Mutating an antibody Fv against an ArsR family regulator

The target is an ArsR family transcriptional regulator from Mycobacteriales, or possibly one domain of it: MALRLKALADPARVKIMSYLFSSPAGEQVSGQLAAALSLSDGTVSHHLAQLRKAGLVISDRRGMHVFHRVHPEALQALCTVLNPNCCA

The starting Fv, numbered sequentially along each chain: VH: QVHLVQSGSELKKPGASVKVSCKASGYTDANAAIKWVRQAPGQGLEWMGWIRLSDGEPAYAQGFTGRFVFSLDTSVDTAFLEISSLKTEDTGIYYCATDEIKYPKGNPSSYELKEVWGRGTLVTVSS VL: QSVLTQPPSASGTPGQSVNISCSGSSSNIRGFPVYWYQQLPGTAPKLLIYRNNQRPSGVPDRFSGSKSDTSASLAISGLRSEDEADYYCATDDDDIGGTLFGGGTKLTVL

Computed backbone of the complex, before any changes:
């Protein structure tokens, strides 16, 4: 839990999580994240690596594209701790 | 259907060069890549890198950024691995592979993966 | 240093079950899908499992995969003599920026 909350102490990483969560398909490619945040591809790649290491994001290579989504269990764990009636 | 046909075995001396081919039989998606994997005798699999088919852009794994060159000839649907300044430790089987991805319901999140592998090319480097 | 650790060997008797472990880290298995490969003697590797637990068409359902945090496992039930092969896990890694293979597990069916 503390590792996940610490990773969210960066505004860019919070924005990445928000975009991934609110996506109709539940996932986005790196290029769309970079455009949405006005960051370089390398900087977005760094943030995604930090989120993966913290267990907040999972990434999936499909051909030449990499798709990112919120880790299902991470969202449930955060929801349970912050609001016990959430995700019940 | 995609099939990968690799060139025949090679016997070389240290210091020589070798060029292994990987011909795609059938069309490979322009967004796909050819991956290269090495297997030394009695050892495990080792990822060497890939070459993107759309523009021939290579990417090399750590340890393969020197004497190893990936290239592509789209006119004959063939990828190549060239190894220069051969060493005895370069002895092994070199595989090429590519992915086929299907979206059976048109949903990008629900896909099926099929990998296609060549039979491998044995390269022997011996004094 | 990024490494996927597998036991070097495993064994079982026909009809039994065997599990082959793959131990990684937060830089790889935690955030990326795990793949499993079977390599029969003298042949190219064959994909058994992708996306942690999905089987390609033609792979029997007695092969199954699972993942928990930084570890993965391949389970083979109803063990058969033709399952005697080398098995490799693979995944992407954030620290090397590429793909890792495990060291492989030689499965013997006794």
């Amino acid at each position: 839990m503390a590792l996940r909350l610490k990773a969210l102490a960066d505004p860019a990483r919070v924005k990445i999580m928000s975009y991934l969560f609110s996506s109709p398909a539940g996932e986005q490619v790196s290029g769309q994240l970079a455009a949405a945040l006005s960051l370089s591809d390398g900087t977005v790649s760094h943030h995604l690596a930090q989120l993966r290491k913290a267990g907040l994001v999972i990434s999936d290579r499909r051909g030449m594209h990499v798709f990112h989504r919120v880790h299902p269990e991470a969202l449930q764990a955060l929801c349970t701790v912050l609001n016990p009636n959430c995700c019940a | 259907q995609v099939h990968l046909v690799q060139s025949g075995s090679e016997l070389k001396k240290p210091g020589a060069s070798v060029k292994v081919s990987c011909k795609a039989s059938g069309y490979t998606d322009a967004n796909a890549a050819i991956k290269w994997v090495r297997q030394a005798p009695g050892q495990g699999l080792e990822w060497m890198g890939w070459i993107r088919l759309s523009d021939g852009e290579p990417a090399y794994a750590q340890g393969f950024t020197g004497r190893f060159v990936f290239s592509l000839d789209t006119s004959v649907d063939t990828a190549f691995l060239e190894i220069s300044s051969l060493k005895t430790e370069d002895t092994g089987i070199y595989y090429c592979a590519t992915d086929e991805i299907k979206y059976p319901k048109g949903n990008p999140s629900s896909y099926e993966l099929k990998e296609v592998w060549g039979r491998g090319t044995l390269v022997t480097v011996s004094s | 240093q990024s490494v996927l650790t597998q036991p070097p060997s495993a064994s079982g008797t026909p009809g039994q079950s065997v599990n082959i472990s793959c131990s990684g880290s937060s830089s790889n298995i935690r955030g990326f899908p795990v793949y499993w490969y079977q390599q029969l003697p003298g042949t190219a590797p064959k994909l058994l499992i992708y996306r942690n637990n999905q089987r390609p068409s033609g792979v029997p359902d007695r092969f199954s995969g699972s993942k928990s945090d930084t570890s993965a496992s391949l389970a083979i039930s109803g063990l058969r003599s033709e399952d005697e092969a080398d098995y490799y896990c693979a995944t992407d890694d954030d620290d090397i920026g590429g793909t890792l293979f495990g060291g492989g597990t030689k499965l013997t069916v006794l």

The site on the target runs from a helix bearing A49, R52 and K53, through a strand spanning V57 to R62, to a loop bearing G63 and M64. All structures and effects described here come from computed predictions, and real binding may differ. Each step mutates the best design so far, called the reference.

Heavy-chain Y103, in CDR-H3, grazes target R62. Is Y103→Q predicted to compromise binding relative to the starting design? No, it is an improvement and becomes the reference. The glutamine has no lasting contact with the target, so the contacts leave the gain unexplained.

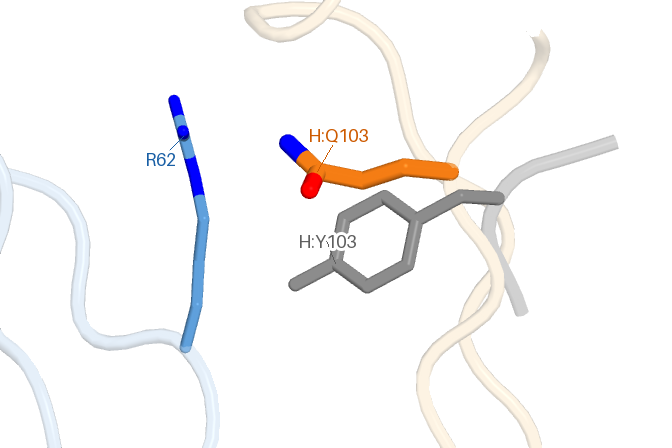
Heavy-chain Y103→Q near target R62, with the old side chain gray, the new one orange and the target blue. Only one of the repeated predictions is pictured each time, with dashes for its possible hydrogen bonds; the description keeps to bonds found in a majority of the models.

Heavy-chain A32 brushes target M64. In CDR-L1, light-chain G31 hydrogen-bonds backbone to backbone with target S59, and light-chain F32 rests against target R52 and S59. Do A32→V, G31→N and F32→H together weaken predicted binding? Yes, greatly. The Fv can no longer be placed reliably on the target. Disturbing CDR-L1 beside the strand is a plausible cause, but no mutation can be singled out.

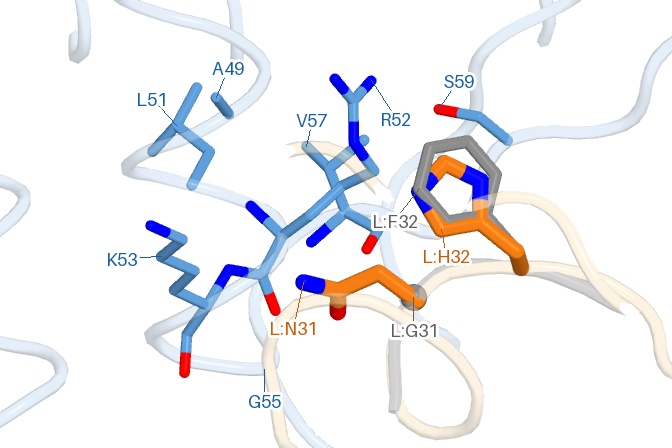
Light-chain F32→H and G31→N, overlaid on the earlier pose near target R52, V57 and S59.

Light-chain D95, in CDR-L3, forms a salt bridge with target K53. Is the D95→E variant expected to hold onto the target as well as before? No, it is predicted to hold on less well. The glutamate loses the bridge, although heavy-chain P108 gains a backbone hydrogen bond to target R62. The charge is unchanged, so the extra methylene probably misplaces the carboxylate.

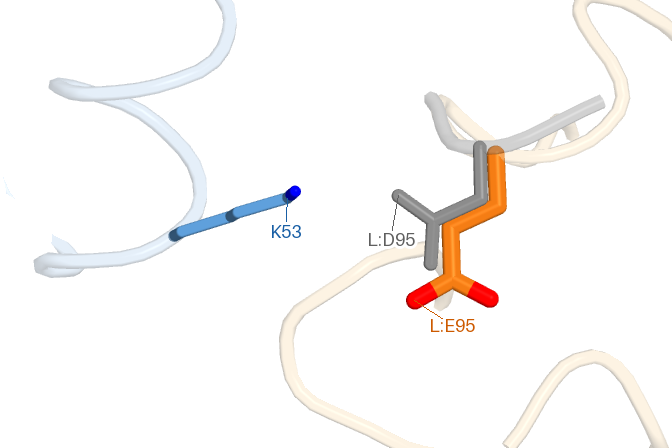
Light-chain D95→E beside target K53.

Heavy-chain A33 lies against target M64, heavy-chain S109 skims target A25, E27, R62 and R69, and light-chain G31 bonds to the target strand. Would weaker binding be expected with A33→V, S109→N and G31→L? Yes, much weaker binding is predicted, and no dependable pose emerges. All three side chains grow, so crowding somewhere is plausible.

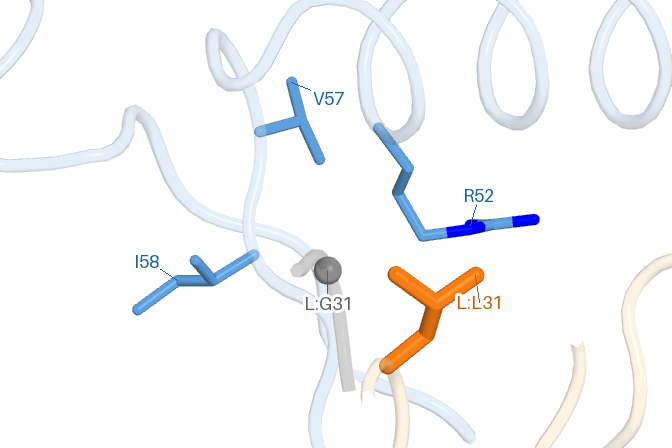
Light-chain G31→L with target R52, V57 and I58.

Light-chain D92, in CDR-L3, pairs its charge with target R61. Is modelled binding impaired by D92→Y? Yes, severely. The position of the Fv becomes uncertain. A bulky, neutral ring cannot form the salt bridge, which suggests that this spot needs a compact acid.

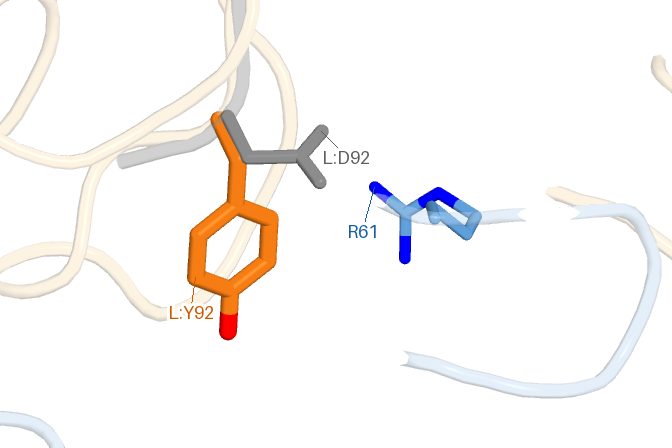
Light-chain D92→Y, overlaid on the earlier pose beside target R61.

Heavy-chain N107, in CDR-H3, has no persistent contact with the target. Does N107→S compromise predicted binding relative to the reference? Yes, it does. Serine makes no lasting contact either, so any cause is probably indirect, perhaps a change in loop shape.

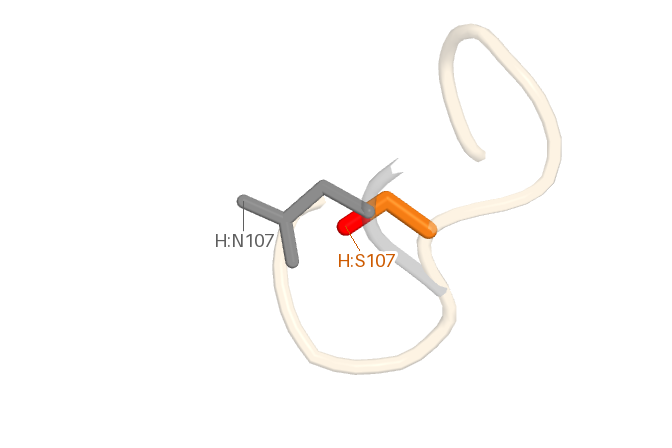
Heavy-chain N107→S, with no target residue near enough to draw.

Light-chain R30, in CDR-L1, hydrogen-bonds to the backbone of target K53 and leans on target G55. Is R30→M expected to weaken binding? Yes, it is. Methionine keeps the G55 contact but loses the hydrogen bond, while heavy-chain P108 gains its backbone bond to target R62. Arginine's polar tip seems to matter, since a long nonpolar side chain cannot donate to a backbone carbonyl.

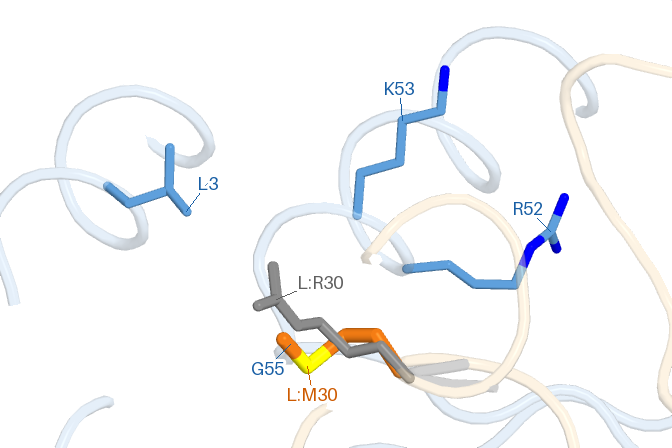
Light-chain R30→M among target L3, R52, K53 and G55.

Heavy-chain W50 sits against target M64, and light-chain S26 against target K53. Light-chain R51 forms a salt bridge with target D60, close to the like charge of target R62. With W50→F, S26→D and R51→Y, does the modelled Fv still hold on as well? No, far less well. Phenylalanine loses M64, aspartate still touches K53, and tyrosine meets D60 without a charge pair. A new backbone bond from heavy-chain N31 to target M64 does not compensate. Either the lost packing or the lost bridge could be responsible.

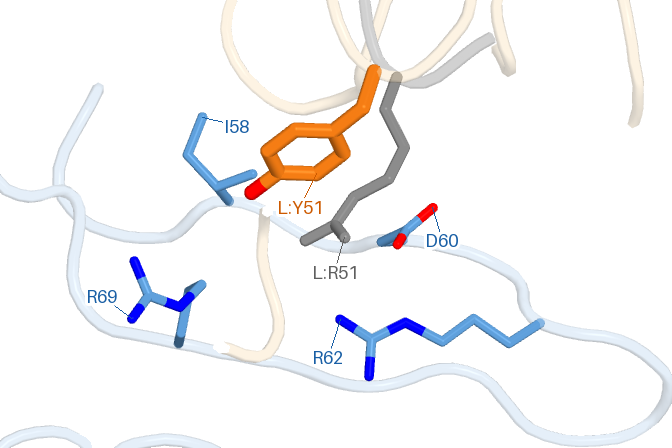
Light-chain R51→Y with target I58, D60, R62 and R69.

Heavy-chain Q103 has no regular target contact, heavy-chain S109 lightly meets target A25, E27, R62 and R69, and light-chain P33 rests on target D60. Would poorer binding be expected with Q103→Y, S109→G and P33→S? No; better binding is predicted, and all three are carried into the new reference, undoing the earlier mutation at 103.

The restored tyrosine grazes target R62, and the glycine brushes target E27 and R62. The serine keeps the D60 contact, adds a hydrogen bond to it, and pairs backbones with target S59. Light-chain Y35 also gains a bond to the backbone of target R61. Unlike proline, serine offers a backbone NH and a hydroxyl, which may explain the gain, though its contribution is not isolated.

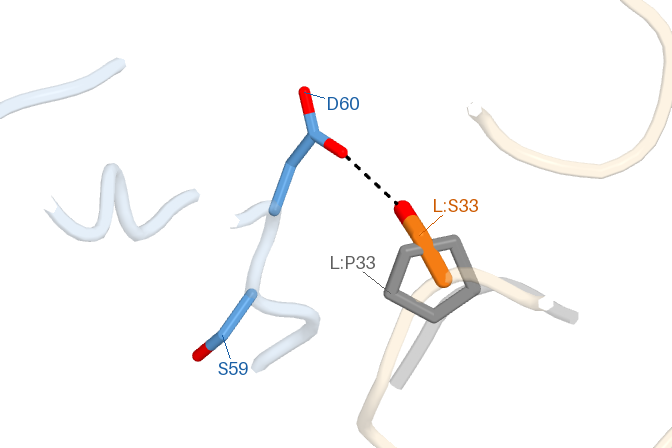
Light-chain P33→S beside target S59 and D60.

Heavy-chain P108 bonds through its backbone to target R62, light-chain F32 covers target R52 and S59, and light-chain D95 pairs with target K53. Is predicted binding impaired by P108→A, F32→T and D95→E? Yes, badly, and no credible pose remains. D95→E is already unfavorable alone; losing proline's rigidity or the aromatic ring may add to the damage.

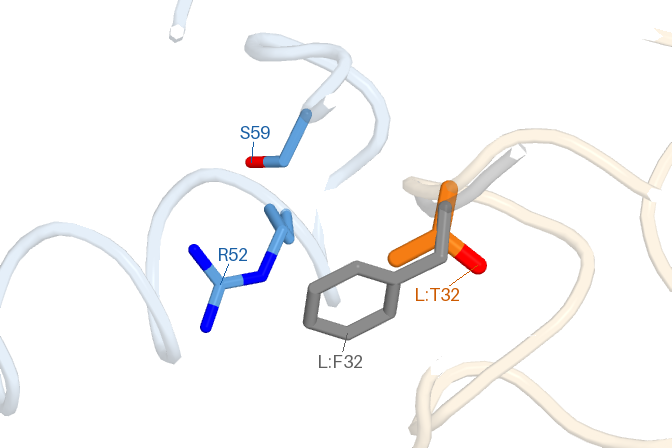
Light-chain F32→T with target R52 and S59.

Heavy-chain N31 brushes target M64, heavy-chain A33 presses against it, and light-chain G31 pairs with target S59. Do N31→I, A33→L and G31→D compromise computed binding? Yes, heavily, leaving the placement of the Fv unresolved. Added bulk beside M64 or the strand could be responsible. Every variant so far that replaces this glycine fares badly, but each also carries other mutations.

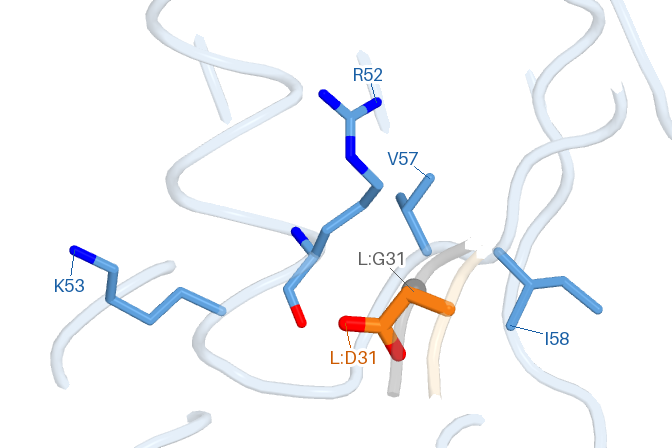
Light-chain G31→D among target R52, K53, V57 and I58.

Heavy-chain G109 skims target E27 and R62, light-chain F32 lies on target R52 and S59, and light-chain S33 bonds to target S59 and D60. Do G109→Y, F32→Y and S33→Y weaken predicted binding? Yes, by a wide margin.

Y109 reaches target A25 and G26, bonding to the latter's backbone, and Y32 adds a hydrogen bond to target R52. Y33 touches target I58 and keeps the backbone pairing, but loses the hydrogen bond to D60. Light-chain Y35 switches its bond from target R61 to D60, and light-chain R51 loses its packing against D60. Despite new contacts, the extra bulk seems to unsettle this polar network.

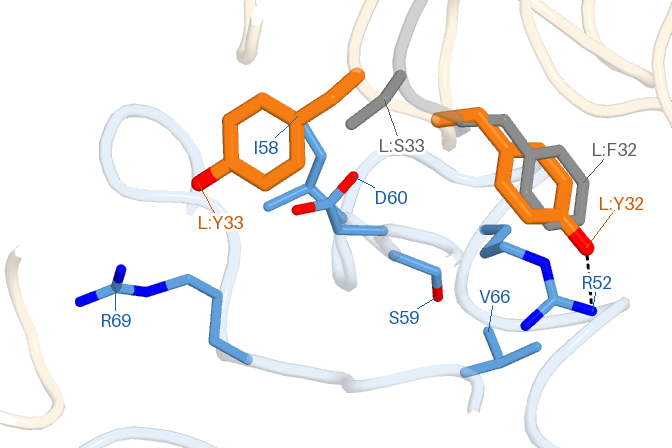
Light-chain S33→Y and F32→Y with target R52, I58, S59 and D60.

Light-chain F32 lays its ring against target R52 and S59. With F32→Y alone, is the Fv expected to hold on as well? Yes, about as well, and the reference stays. Tyrosine keeps both contacts and hydrogen-bonds to target R52, to no clear benefit. Either ring appears to fit, which points toward the other two mutations in the previous step.

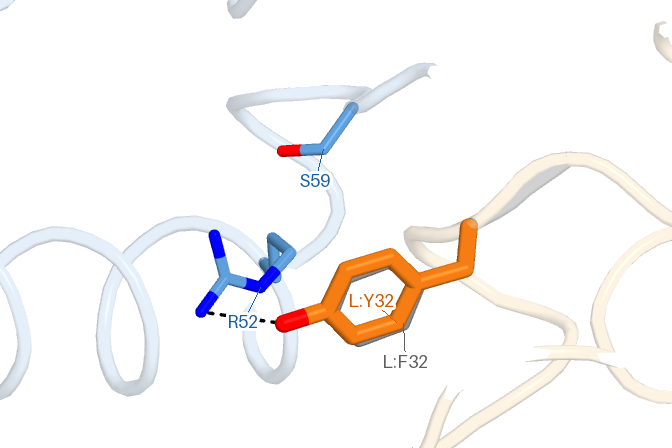
Light-chain F32→Y beside target R52 and S59.

Heavy-chain I101, in CDR-H3, nestles against target R62. Would the I101→V variant be expected to bind less well? No, comparable binding is predicted, and the reference keeps isoleucine. Valine preserves the contact, so the missing carbon apparently contributes little.

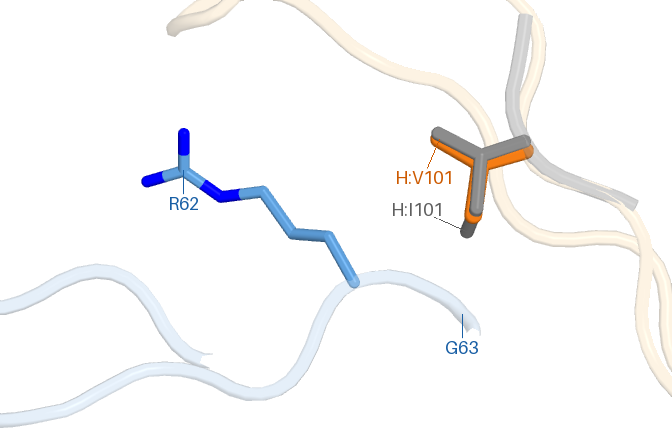
Heavy-chain I101→V near target R62 and G63.

Heavy-chain D99, near the base of CDR-H3, just reaches target G63. Is computed binding impaired by D99→P? Yes, greatly. Proline sits more firmly against G63, but light-chain S26 loses touch with target K53. Restricting the backbone or removing the charge may reshape the loop and shift the Fv.

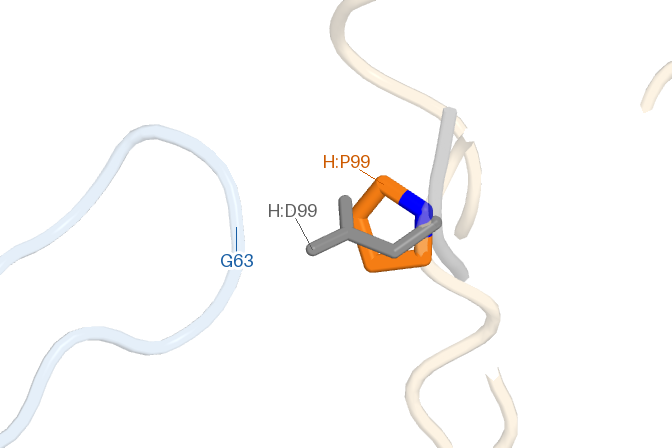
Heavy-chain D99→P beside target G63.

Light-chain G31 meets target S59 backbone to backbone. Does G31→S alone compromise predicted binding? Yes, it does. Serine keeps that bond, touches target R52 and bonds to its backbone, but light-chain S26 and D95 both lose target K53. Even a small side chain seems to displace neighboring contacts, consistent with the larger losses in variants carrying asparagine, leucine or aspartate here.

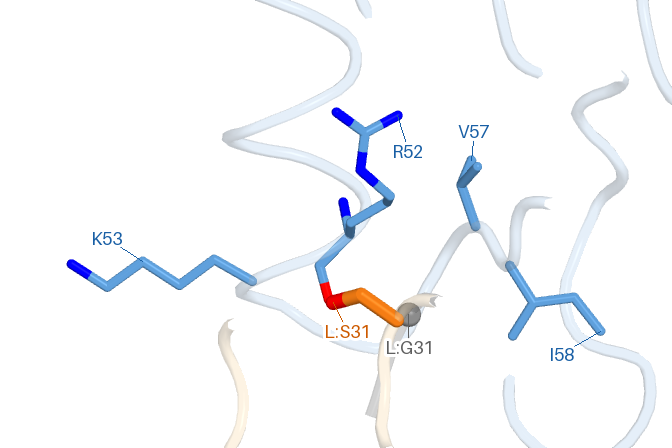
Light-chain G31→S among target R52, K53, V57 and I58.

Heavy-chain R52 rests on target M64, heavy-chain G109 grazes target E27 and R62, and light-chain S27 grazes target K53. Are R52→I, G109→D and S27→R expected to weaken binding? Yes, sharply. Isoleucine retains M64, aspartate skims target A25 and R69, and arginine skims target A49 and K53. Heavy-chain N31 and light-chain D92 gain packing against target M64 and R61 respectively, but the salt bridge from light-chain D95 to K53 disappears. A positive charge beside that lysine may be one cause.

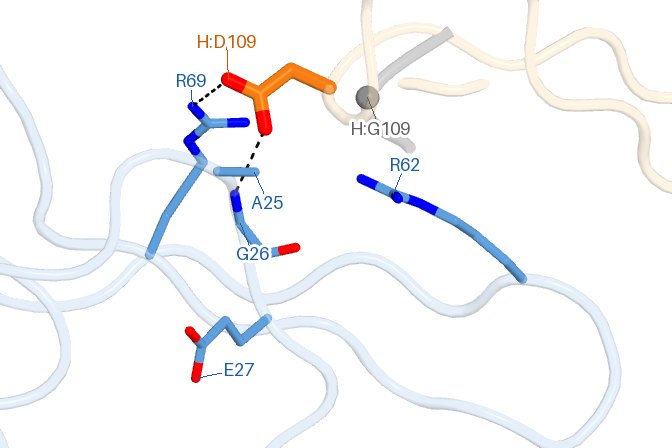
Heavy-chain G109→D near target A25, E27, R62 and R69.

Light-chain D94, in CDR-L3, touches target A49 and forms a salt bridge with target R52. Is the D94→I variant predicted to hold on as well as the reference? No, far less well, and no trustworthy pose is found. Isoleucine cannot balance the arginine's charge, which probably matters more than any nonpolar contact with A49.

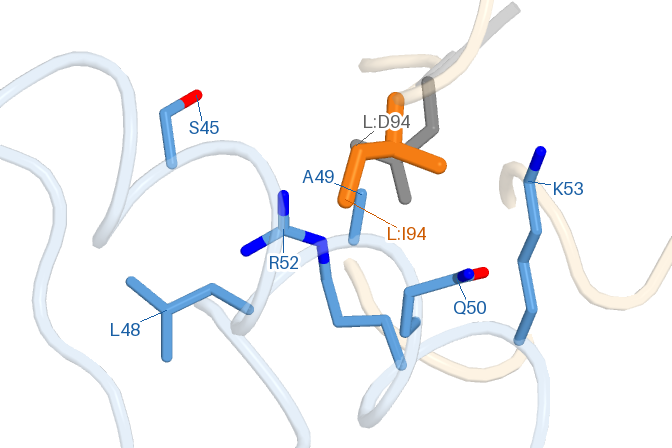
Light-chain D94→I, overlaid on the earlier pose near target A49, R52 and K53.

The best design overall differs from the start by heavy-chain S109→G and light-chain P33→S. Its interface is modelled with confidence, and its predicted binding is far better than the starting design's.

Its sequence is: VH: QVHLVQSGSELKKPGASVKVSCKASGYTDANAAIKWVRQAPGQGLEWMGWIRLSDGEPAYAQGFTGRFVFSLDTSVDTAFLEISSLKTEDTGIYYCATDEIKYPKGNPGSYELKEVWGRGTLVTVSS VL: QSVLTQPPSASGTPGQSVNISCSGSSSNIRGFSVYWYQQLPGTAPKLLIYRNNQRPSGVPDRFSGSKSDTSASLAISGLRSEDEADYYCATDDDDIGGTLFGGGTKLTVL

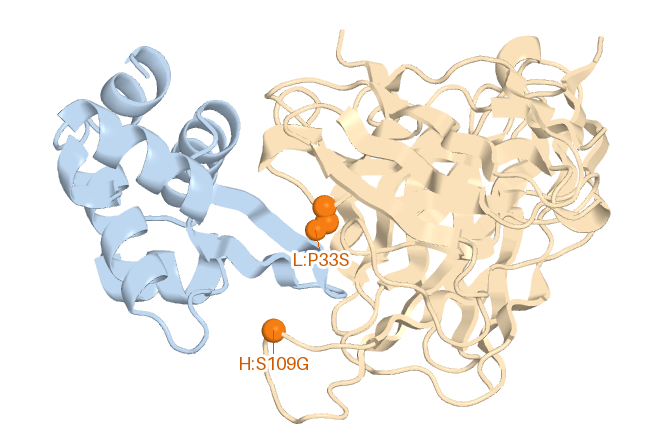
The final complex, with the target pale blue, the Fv pale orange and the side chains that differ from the start as orange spheres.

Against this basic site, the predictions favor aspartates at light-chain 92, 94 and 95, facing target R61, R52 and K53. In CDR-L1 they favor arginine at 30 to bond to the target backbone, glycine at 31, and phenylalanine or tyrosine at 32. Serine at light-chain 33, bonding to target S59 and D60, is favored together with glycine at heavy-chain 109.

The best model also has light-chain R51 and heavy-chain Y111 engaging target D60, and heavy-chain A33, W50 and R52 surrounding target M64, though none is tested alone. Target R62 bonds to the backbone of heavy-chain P108 and accepts isoleucine or valine at heavy-chain 101. The predictions argue against neutralizing the CDR-L3 acids, lengthening light-chain D95, adding a side chain at light-chain 31, or introducing heavy-chain D99→P or N107→S. Extra contacts appear to offer little when they displace existing salt bridges and hydrogen bonds.